Q: How can a binder grip a surface where acidic side chains lie right beside greasy ones? That is the problem at this site on the Mll5951 protein from Alphaproteobacteria, since covering a charge strips away its water.

The target sequence is: MIETLESNHPSAYSLTMPFARKLILHVPVSDETLLDGFVEQCLNDGVSLVAVVGPGCARVEDIIDEIVVGDGSDETRFISTTSHPDEPFEDVLNMARAWEFERGDPVEEVRL

The starting minibinder, of 83 residues, is: MVKLKIFDPEPSNDPEEKRFKYLMIKHLKKLYFLIEVGGMGEVELNGSRLKGIYNGDGIVTVYDKENEEIYIFTLEEIKELIQ

The two are predicted to dock like this:
């Protein structure tokens, strides 16, 4: 029941701390139109991995890839993605923890 | 009629080819990570367009489902491509 109402951020989509560099995105998502803003925030925050878990994850991974590529004009846009439709969550978490292992960055769970 | 193709890493001005190369590099990076960092001796990585298979022999096969074409890479080639 705790709500954070005070914000000095320039937009509602940037209300909180930047994403961690490695994310687990749970599907189903409540509204696929949210994926555009999610991907742009990931790119702005320097996210290197989005591991998608749950039923229909392959479709969501494809949508993410399409948004990242866009028309292909910006070759600096890149996010690695993986899909995990039926893997134990602990295995996905362990894989994500090991991704780009040299920094030991935390894994953040996201639900849209 | 599955055909063997050689992946061309050079940049392209064709938007469709740019997208294909992006998807290929992303797929190869996932495969390389699972194999080398994850220590998986066998990997099957299936996307909507590309399917990658590794069976522990140092060779990765990527099938392009849309064009029915196969690309073959060594792990060393993949390492160079994803840098």

A: The starting design mostly uses its first helix, laid across the target's acidic Glu61, Asp65 and Glu66, a strand around Thr81, and the hydrophobic Phe78, Met95 and Trp99. All structures and binding outcomes here are computed estimates, not measurements.

Q: What does Lys30Thr/Phe33Met do in that helix?

A: This mutant is predicted to bind far better and becomes the best design so far. Binder position 30 trades a salt bridge with target Glu61 and a hydrogen bond to Thr81 for a hydrogen bond to Ser80 and packing against Trp99. Met33 meets target Trp99 and Glu100, while binder Leu34 and Val37 take over Met95 and Ala98. Neither substitution can be credited alone from this comparison.

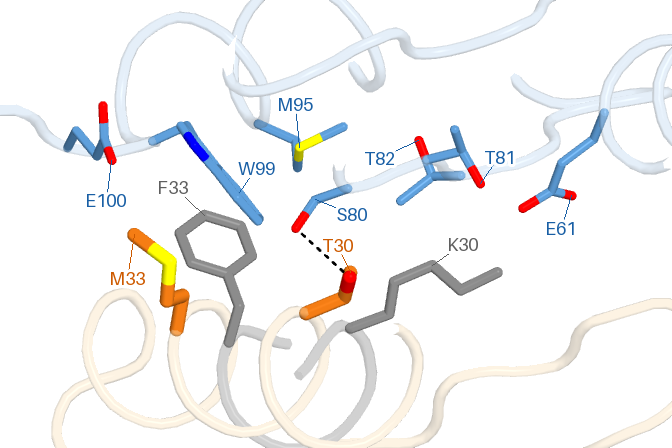
Lys30Thr/Phe33Met near target Glu61, Ser80 and Trp99, with old side chains gray, new ones orange and target residues blue. Only one of the repeated predictions is pictured each time, with dashes for its possible hydrogen bonds; only those that persist from model to model count as bonds in the text.

Q: And Arg19Asn/Thr30Leu?

A: Predicted binding is far worse. Binder position 19 only grazes the target either way. Leu30 reaches target Thr82 but has no hydroxyl for Ser80, and binder Leu34 and Val37 lose Met95 and Ala98. Those losses may explain the drop.

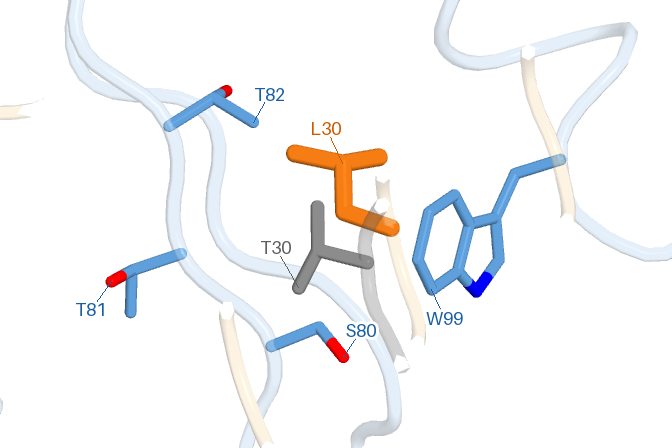
Thr30Leu beside target Ser80, Thr82 and Trp99.

Q: What about Asn46Val/Lys51Glu, in the binder's strands?

A: It is predicted to bind worse. Neither position holds a steady contact with the target before or after, so the contacts offer no explanation.

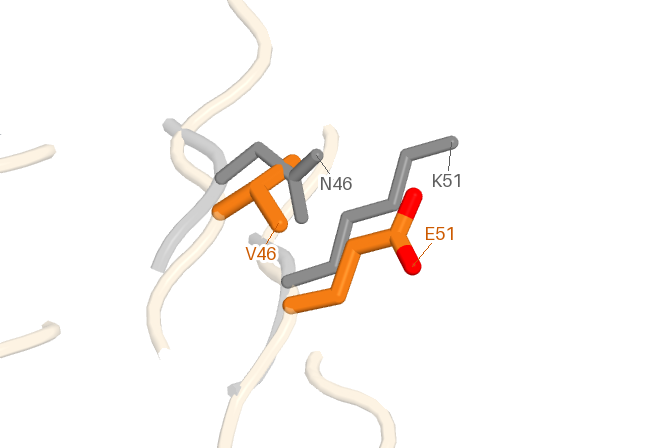
Asn46Val/Lys51Glu, with no target residue close enough to draw.

Q: Back in the helix, how does Lys26Asp/Lys29His fare?

A: Far worse, by prediction, with no reliable placement on the target. Binder Lys26 normally pairs with target Glu61 and Asp65 and hydrogen-bonds to Thr81, and both lysines lean on Phe78. Aspartate would probably be repelled by those acids, though His29 may also contribute.

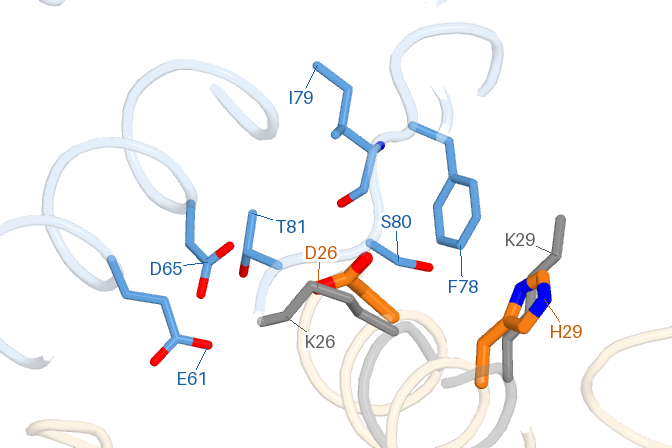
Lys26Asp/Lys29His with target Glu61, Asp65, Phe78 and Thr81.

Q: What comes of Tyr22Ile/Leu34Ile?

A: The mutant is expected to bind far worse, and its pose is uncertain. Binder Tyr22 lies against target Asp65, Val68, Val69 and Phe78 and hydrogen-bonds to the Ile79 backbone. Isoleucine lacks both ring and hydroxyl, a plausible cost, but Leu34's packing on target Met95 and Trp99 is also at stake.

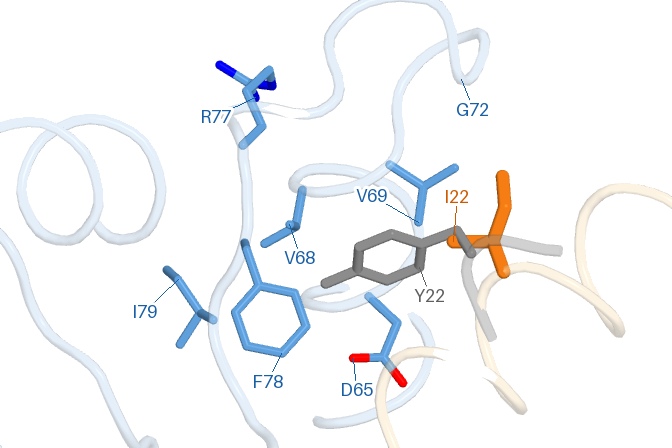
Tyr22Ile among target Val68, Val69, Phe78 and Ile79.

Q: And Arg19Asp/Lys29Glu?

A: Modelled binding is far worse, with no dependable complex. Binder Arg19 only brushes target Glu66, and Lys29 rests on Phe78. Turning both from positive to negative probably sets the helix against the target's acidic surface.

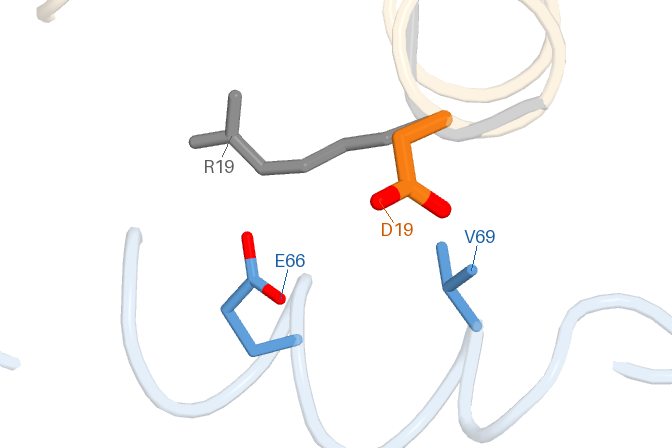
Arg19Asp laid onto the earlier design's pose, near target Glu66 and Val69.

Q: What happens with Lys26Leu/Met33Phe?

A: It is predicted to bind far worse and cannot be placed with confidence. Leucine cannot supply Lys26's salt bridges to target Glu61 and Asp65. That is a likely cause, although the binder's side chain against target Trp99 changes too.

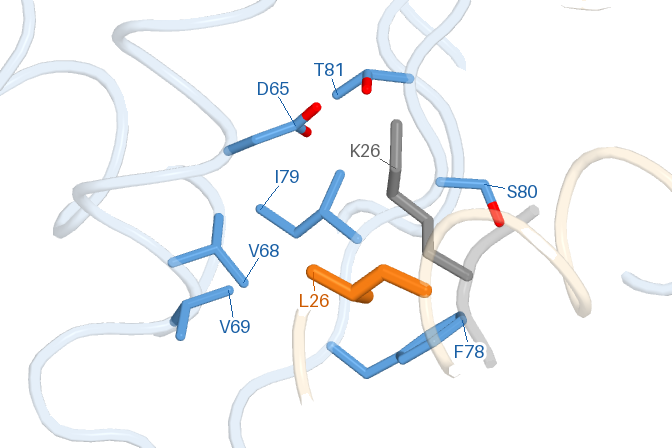
Lys26Leu near target Asp65, Phe78 and Thr81.

Q: And Met33Phe alone?

A: This is predicted to bind better and is carried forward. Phe33 keeps target Trp99 and Glu100 and adds Met95 and Ala98, displacing contacts made by binder Leu34 and Val37. Thr30 loses its bond to target Ser80, while Lys18 gains one to the Gly72 backbone. The broad ring seems to suit this hydrophobic patch. The result also points to Leu26 as the previous mutant's problem, and to Thr30 as the source of the first mutant's gain.

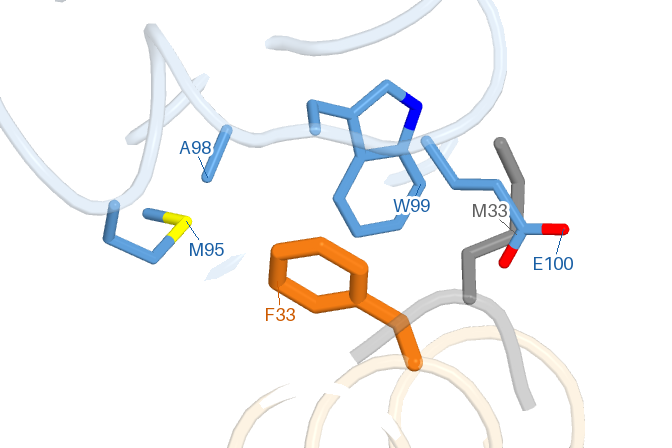
Met33Phe with target Met95, Ala98, Trp99 and Glu100.

Q: How about Leu23Met?

A: Predicted binding becomes far worse. Binder Leu23 sits against target Asp65, whereas methionine finds no lasting contact. Branched leucine may fill this spot in a way that a more flexible chain does not.

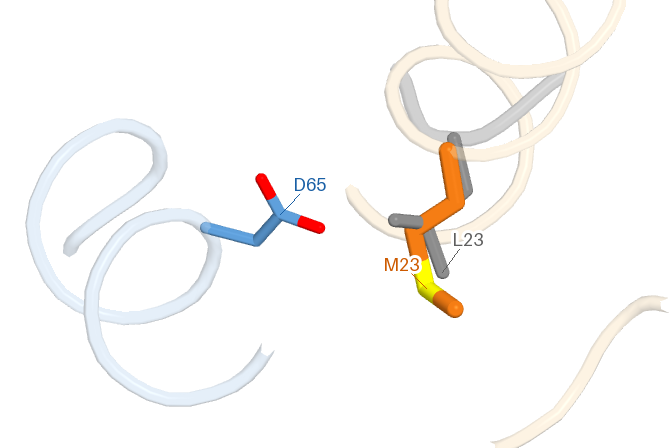
Leu23Met beside target Asp65.

Q: What does Arg19Tyr/Thr30Tyr do?

A: It is predicted to bind better, making it the best design so far. Binder position 19 exchanges its current salt bridge with target Glu66 for packing across Asp65, Glu66 and Val69. Tyr30 settles on target Thr82 and Met95, where threonine had only glancing contacts, and Lys26 gains a hydrogen bond to the Thr81 backbone. The rings probably help by covering more surface, though their shares cannot be separated.

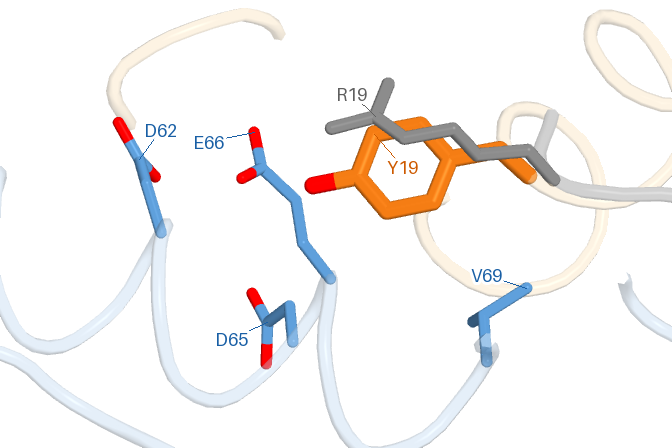
Arg19Tyr near target Asp65, Glu66 and Val69.

Q: And Tyr19His/Tyr22Asn?

A: The prediction is far worse binding, without a trustworthy pose. Both binder tyrosines cover the target helix around Asp65 and Val69. Smaller polar side chains presumably leave much of that surface uncovered, and asparagine may not reach the target's Ile79 backbone.

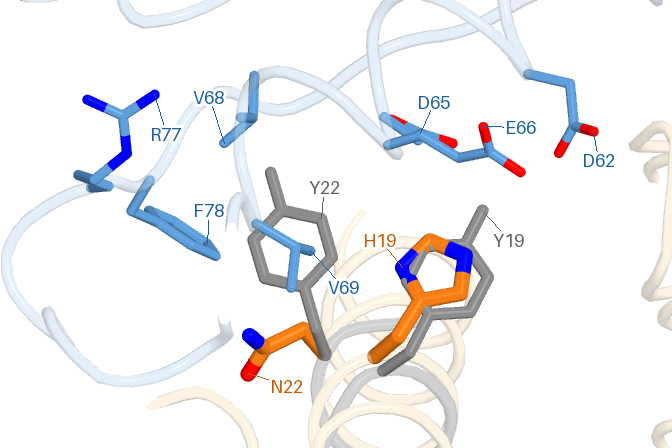
Tyr19His/Tyr22Asn with target Asp65, Glu66, Val69 and Phe78.

Q: What about Ile25Phe/Tyr30Ser?

A: This mutant is computed to bind far worse. Phe25 loses isoleucine's contact with target Phe78, and Ser30 swaps Thr82 and Met95 for Trp99 and a hydrogen bond to Ser80. The binder shifts, bringing its Leu45 and Asn46 against the target strand while Tyr22 and Lys26 lose packing on Asp65. The new contacts apparently do not repay the old.

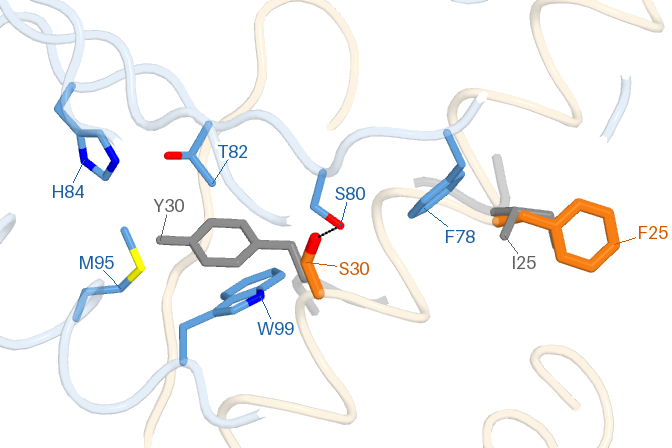
Ile25Phe/Tyr30Ser near target Phe78, Ser80, Thr82 and Trp99.

Q: How does Gly41Pro fare?

A: Predicted binding is about the same, and the substitution is not kept. This binder loop position has no steady target contact with either residue, and it seems to tolerate proline's stiffer backbone.

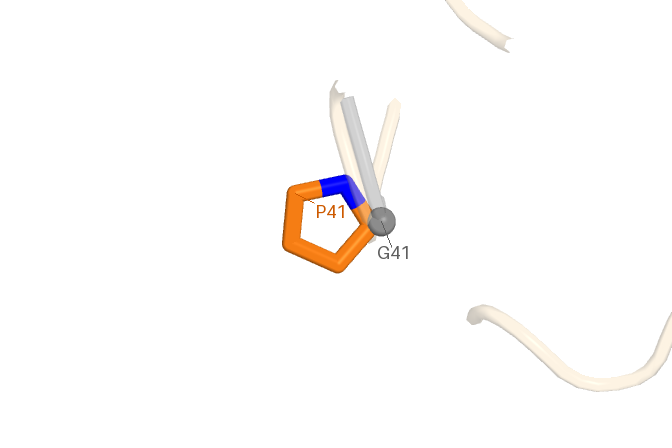
Gly41Pro, with no target residue near enough to show.

Q: And Lys26Tyr?

A: It is predicted to bind far worse, with no convincing placement. Tyrosine can pack and hydrogen-bond, but it offers target Glu61 and Asp65 no positive charge, and its ring may fit poorly where the slender lysine reaches Thr81.

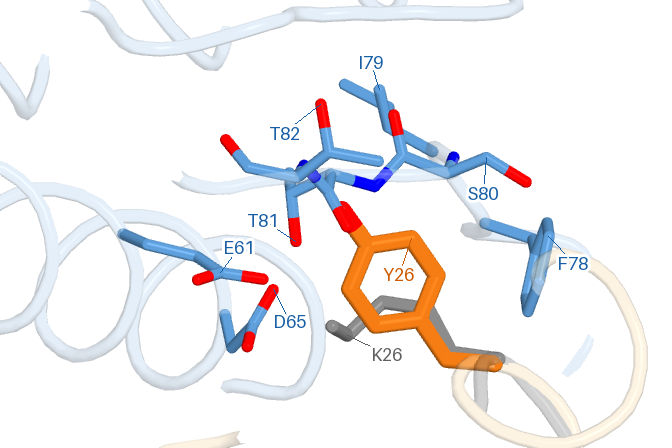
Lys26Tyr laid onto the earlier design's pose, among target Glu61, Asp65 and Thr81.

Q: What comes of Tyr19Arg/Lys29Tyr?

A: Binding is expected to be worse. Arg19 regains the salt bridge with target Glu66 but gives up the ring's wider packing. Tyr29 keeps target Trp99 and hydrogen-bonds to Glu100, yet leaves Phe78. Binder Tyr30 moves from Met95 to Trp99, and Lys26 loses packing on Thr81. The added polar contacts seem not to cover these losses.

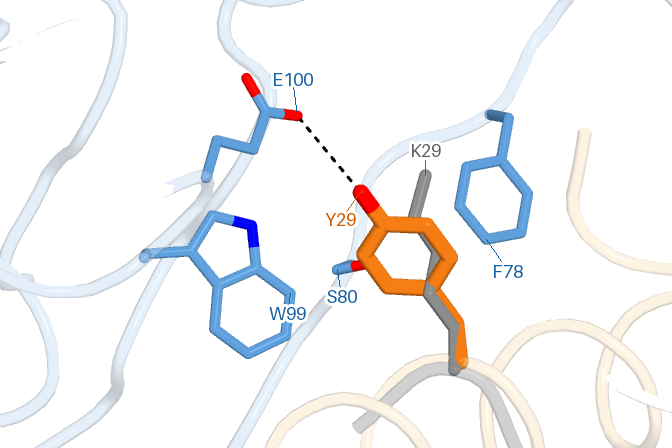
Lys29Tyr beside target Phe78, Trp99 and Glu100.

Q: And Ile25Trp/Phe33Asp?

A: Far worse binding is predicted, and the pose is unresolved. Aspartate would put a charge against target Met95, Ala98 and Trp99, while tryptophan may be too bulky for Ile25's place on Phe78. Either could be responsible.

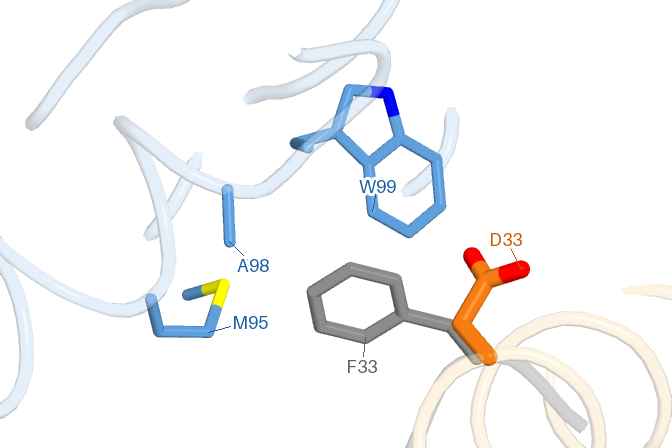
Phe33Asp laid onto the earlier design's pose, near target Met95, Ala98 and Trp99.

Q: What happens with Lys26Leu/Lys29Tyr?

A: The mutant is predicted to bind far worse. Tyr29 retains packing on target Phe78 and Trp99, but Leu26 merely skims the surface, without lysine's salt bridges or hydrogen bonds. Binder Lys18 also loses its bond to target Gly72. The missing polar network at position 26 is the likelier cause.

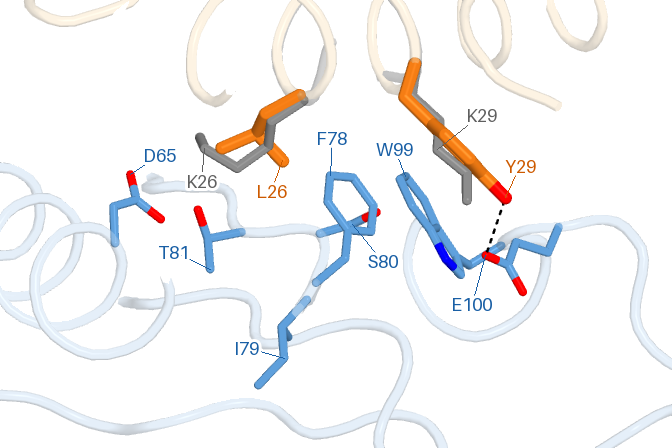
Lys26Leu/Lys29Tyr with target Asp65, Phe78, Thr81 and Trp99.

Q: How about Tyr22Ile/Ser48Gln?

A: Modelled binding is far worse. Of tyrosine's target contacts, Ile22 keeps only Val69, and neighboring Leu23 comes off Asp65. In a binder loop, Gln48 touches target Ala58 in place of serine's hydrogen bond to Asp62. Losing the ring probably matters, but it is not isolated.

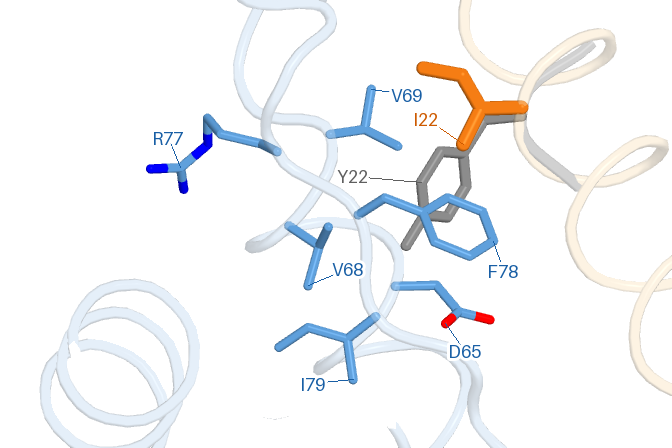
Tyr22Ile near target Asp65, Val69, Phe78 and Ile79.

Q: And Tyr19Arg/Tyr30Arg?

A: It is predicted to bind far worse. Arg19 pairs with target Glu66 and Arg30 keeps Thr82, but their packing on Asp65, Val69 and Met95 disappears. New contacts from binder Lys29 to Phe101 and Val37 to Glu100 do not rescue it. Even near acids, extra positive charge appears a poor replacement for these rings.

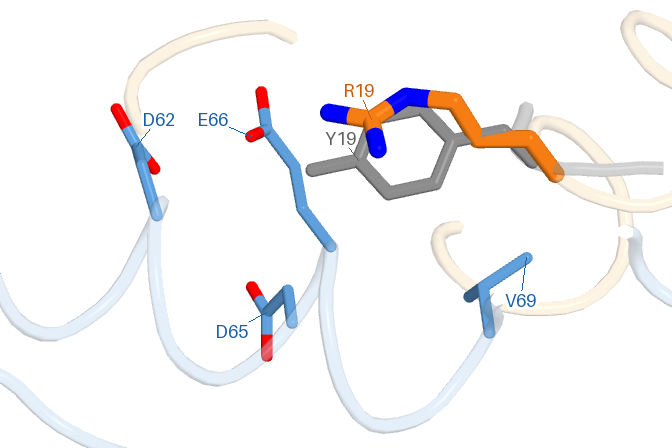
Tyr19Arg beside target Asp65, Glu66 and Val69.

Q: Which design is best overall?

A: The one carrying Arg19Tyr/Lys30Tyr relative to the start, with Phe33 back in place. It is predicted to bind far better than the starting design, and its modelled interface is confident.

Its sequence is: MVKLKIFDPEPSNDPEEKYFKYLMIKHLKYLYFLIEVGGMGEVELNGSRLKGIYNGDGIVTVYDKENEEIYIFTLEEIKELIQ

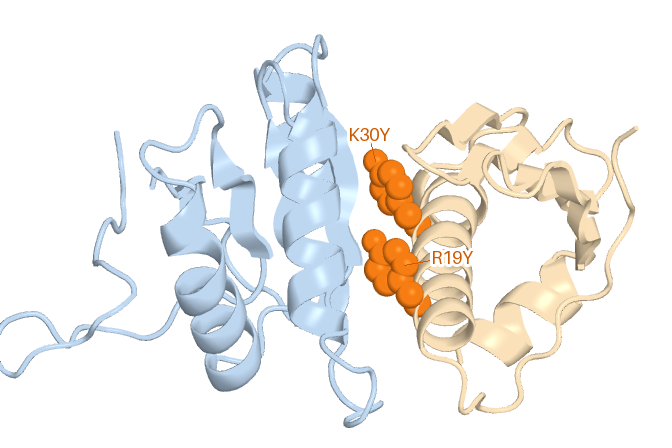
The whole final complex, with the target pale blue, the binder pale orange and side chains that differ from the start as orange spheres.

Q: So what does this target want from a binder?

A: The predictions favor a helix with one well-placed positive charge surrounded by close packing. Binder Lys26 supplies that charge, joining target Glu61, Asp65 and Thr81. Aromatic side chains flank it: Tyr19 and Tyr22 over the target helix around Val69, with Tyr22 also bonding to the Ile79 backbone, Tyr30 on Thr82 and Met95, and Phe33 on Met95, Ala98 and Trp99. Leucine suits binder position 23, while Ile25 and Lys29 cover target Phe78, and the binder's Lys18 and Ser48 add outlying hydrogen bonds.

The predictions disfavor replacing Lys26, putting acids on this helix face, shrinking the aromatic side chains or enlarging Ile25. Single substitutions support the preferences at binder positions 23, 26 and 33, while the others rest mainly on paired changes and are less certain.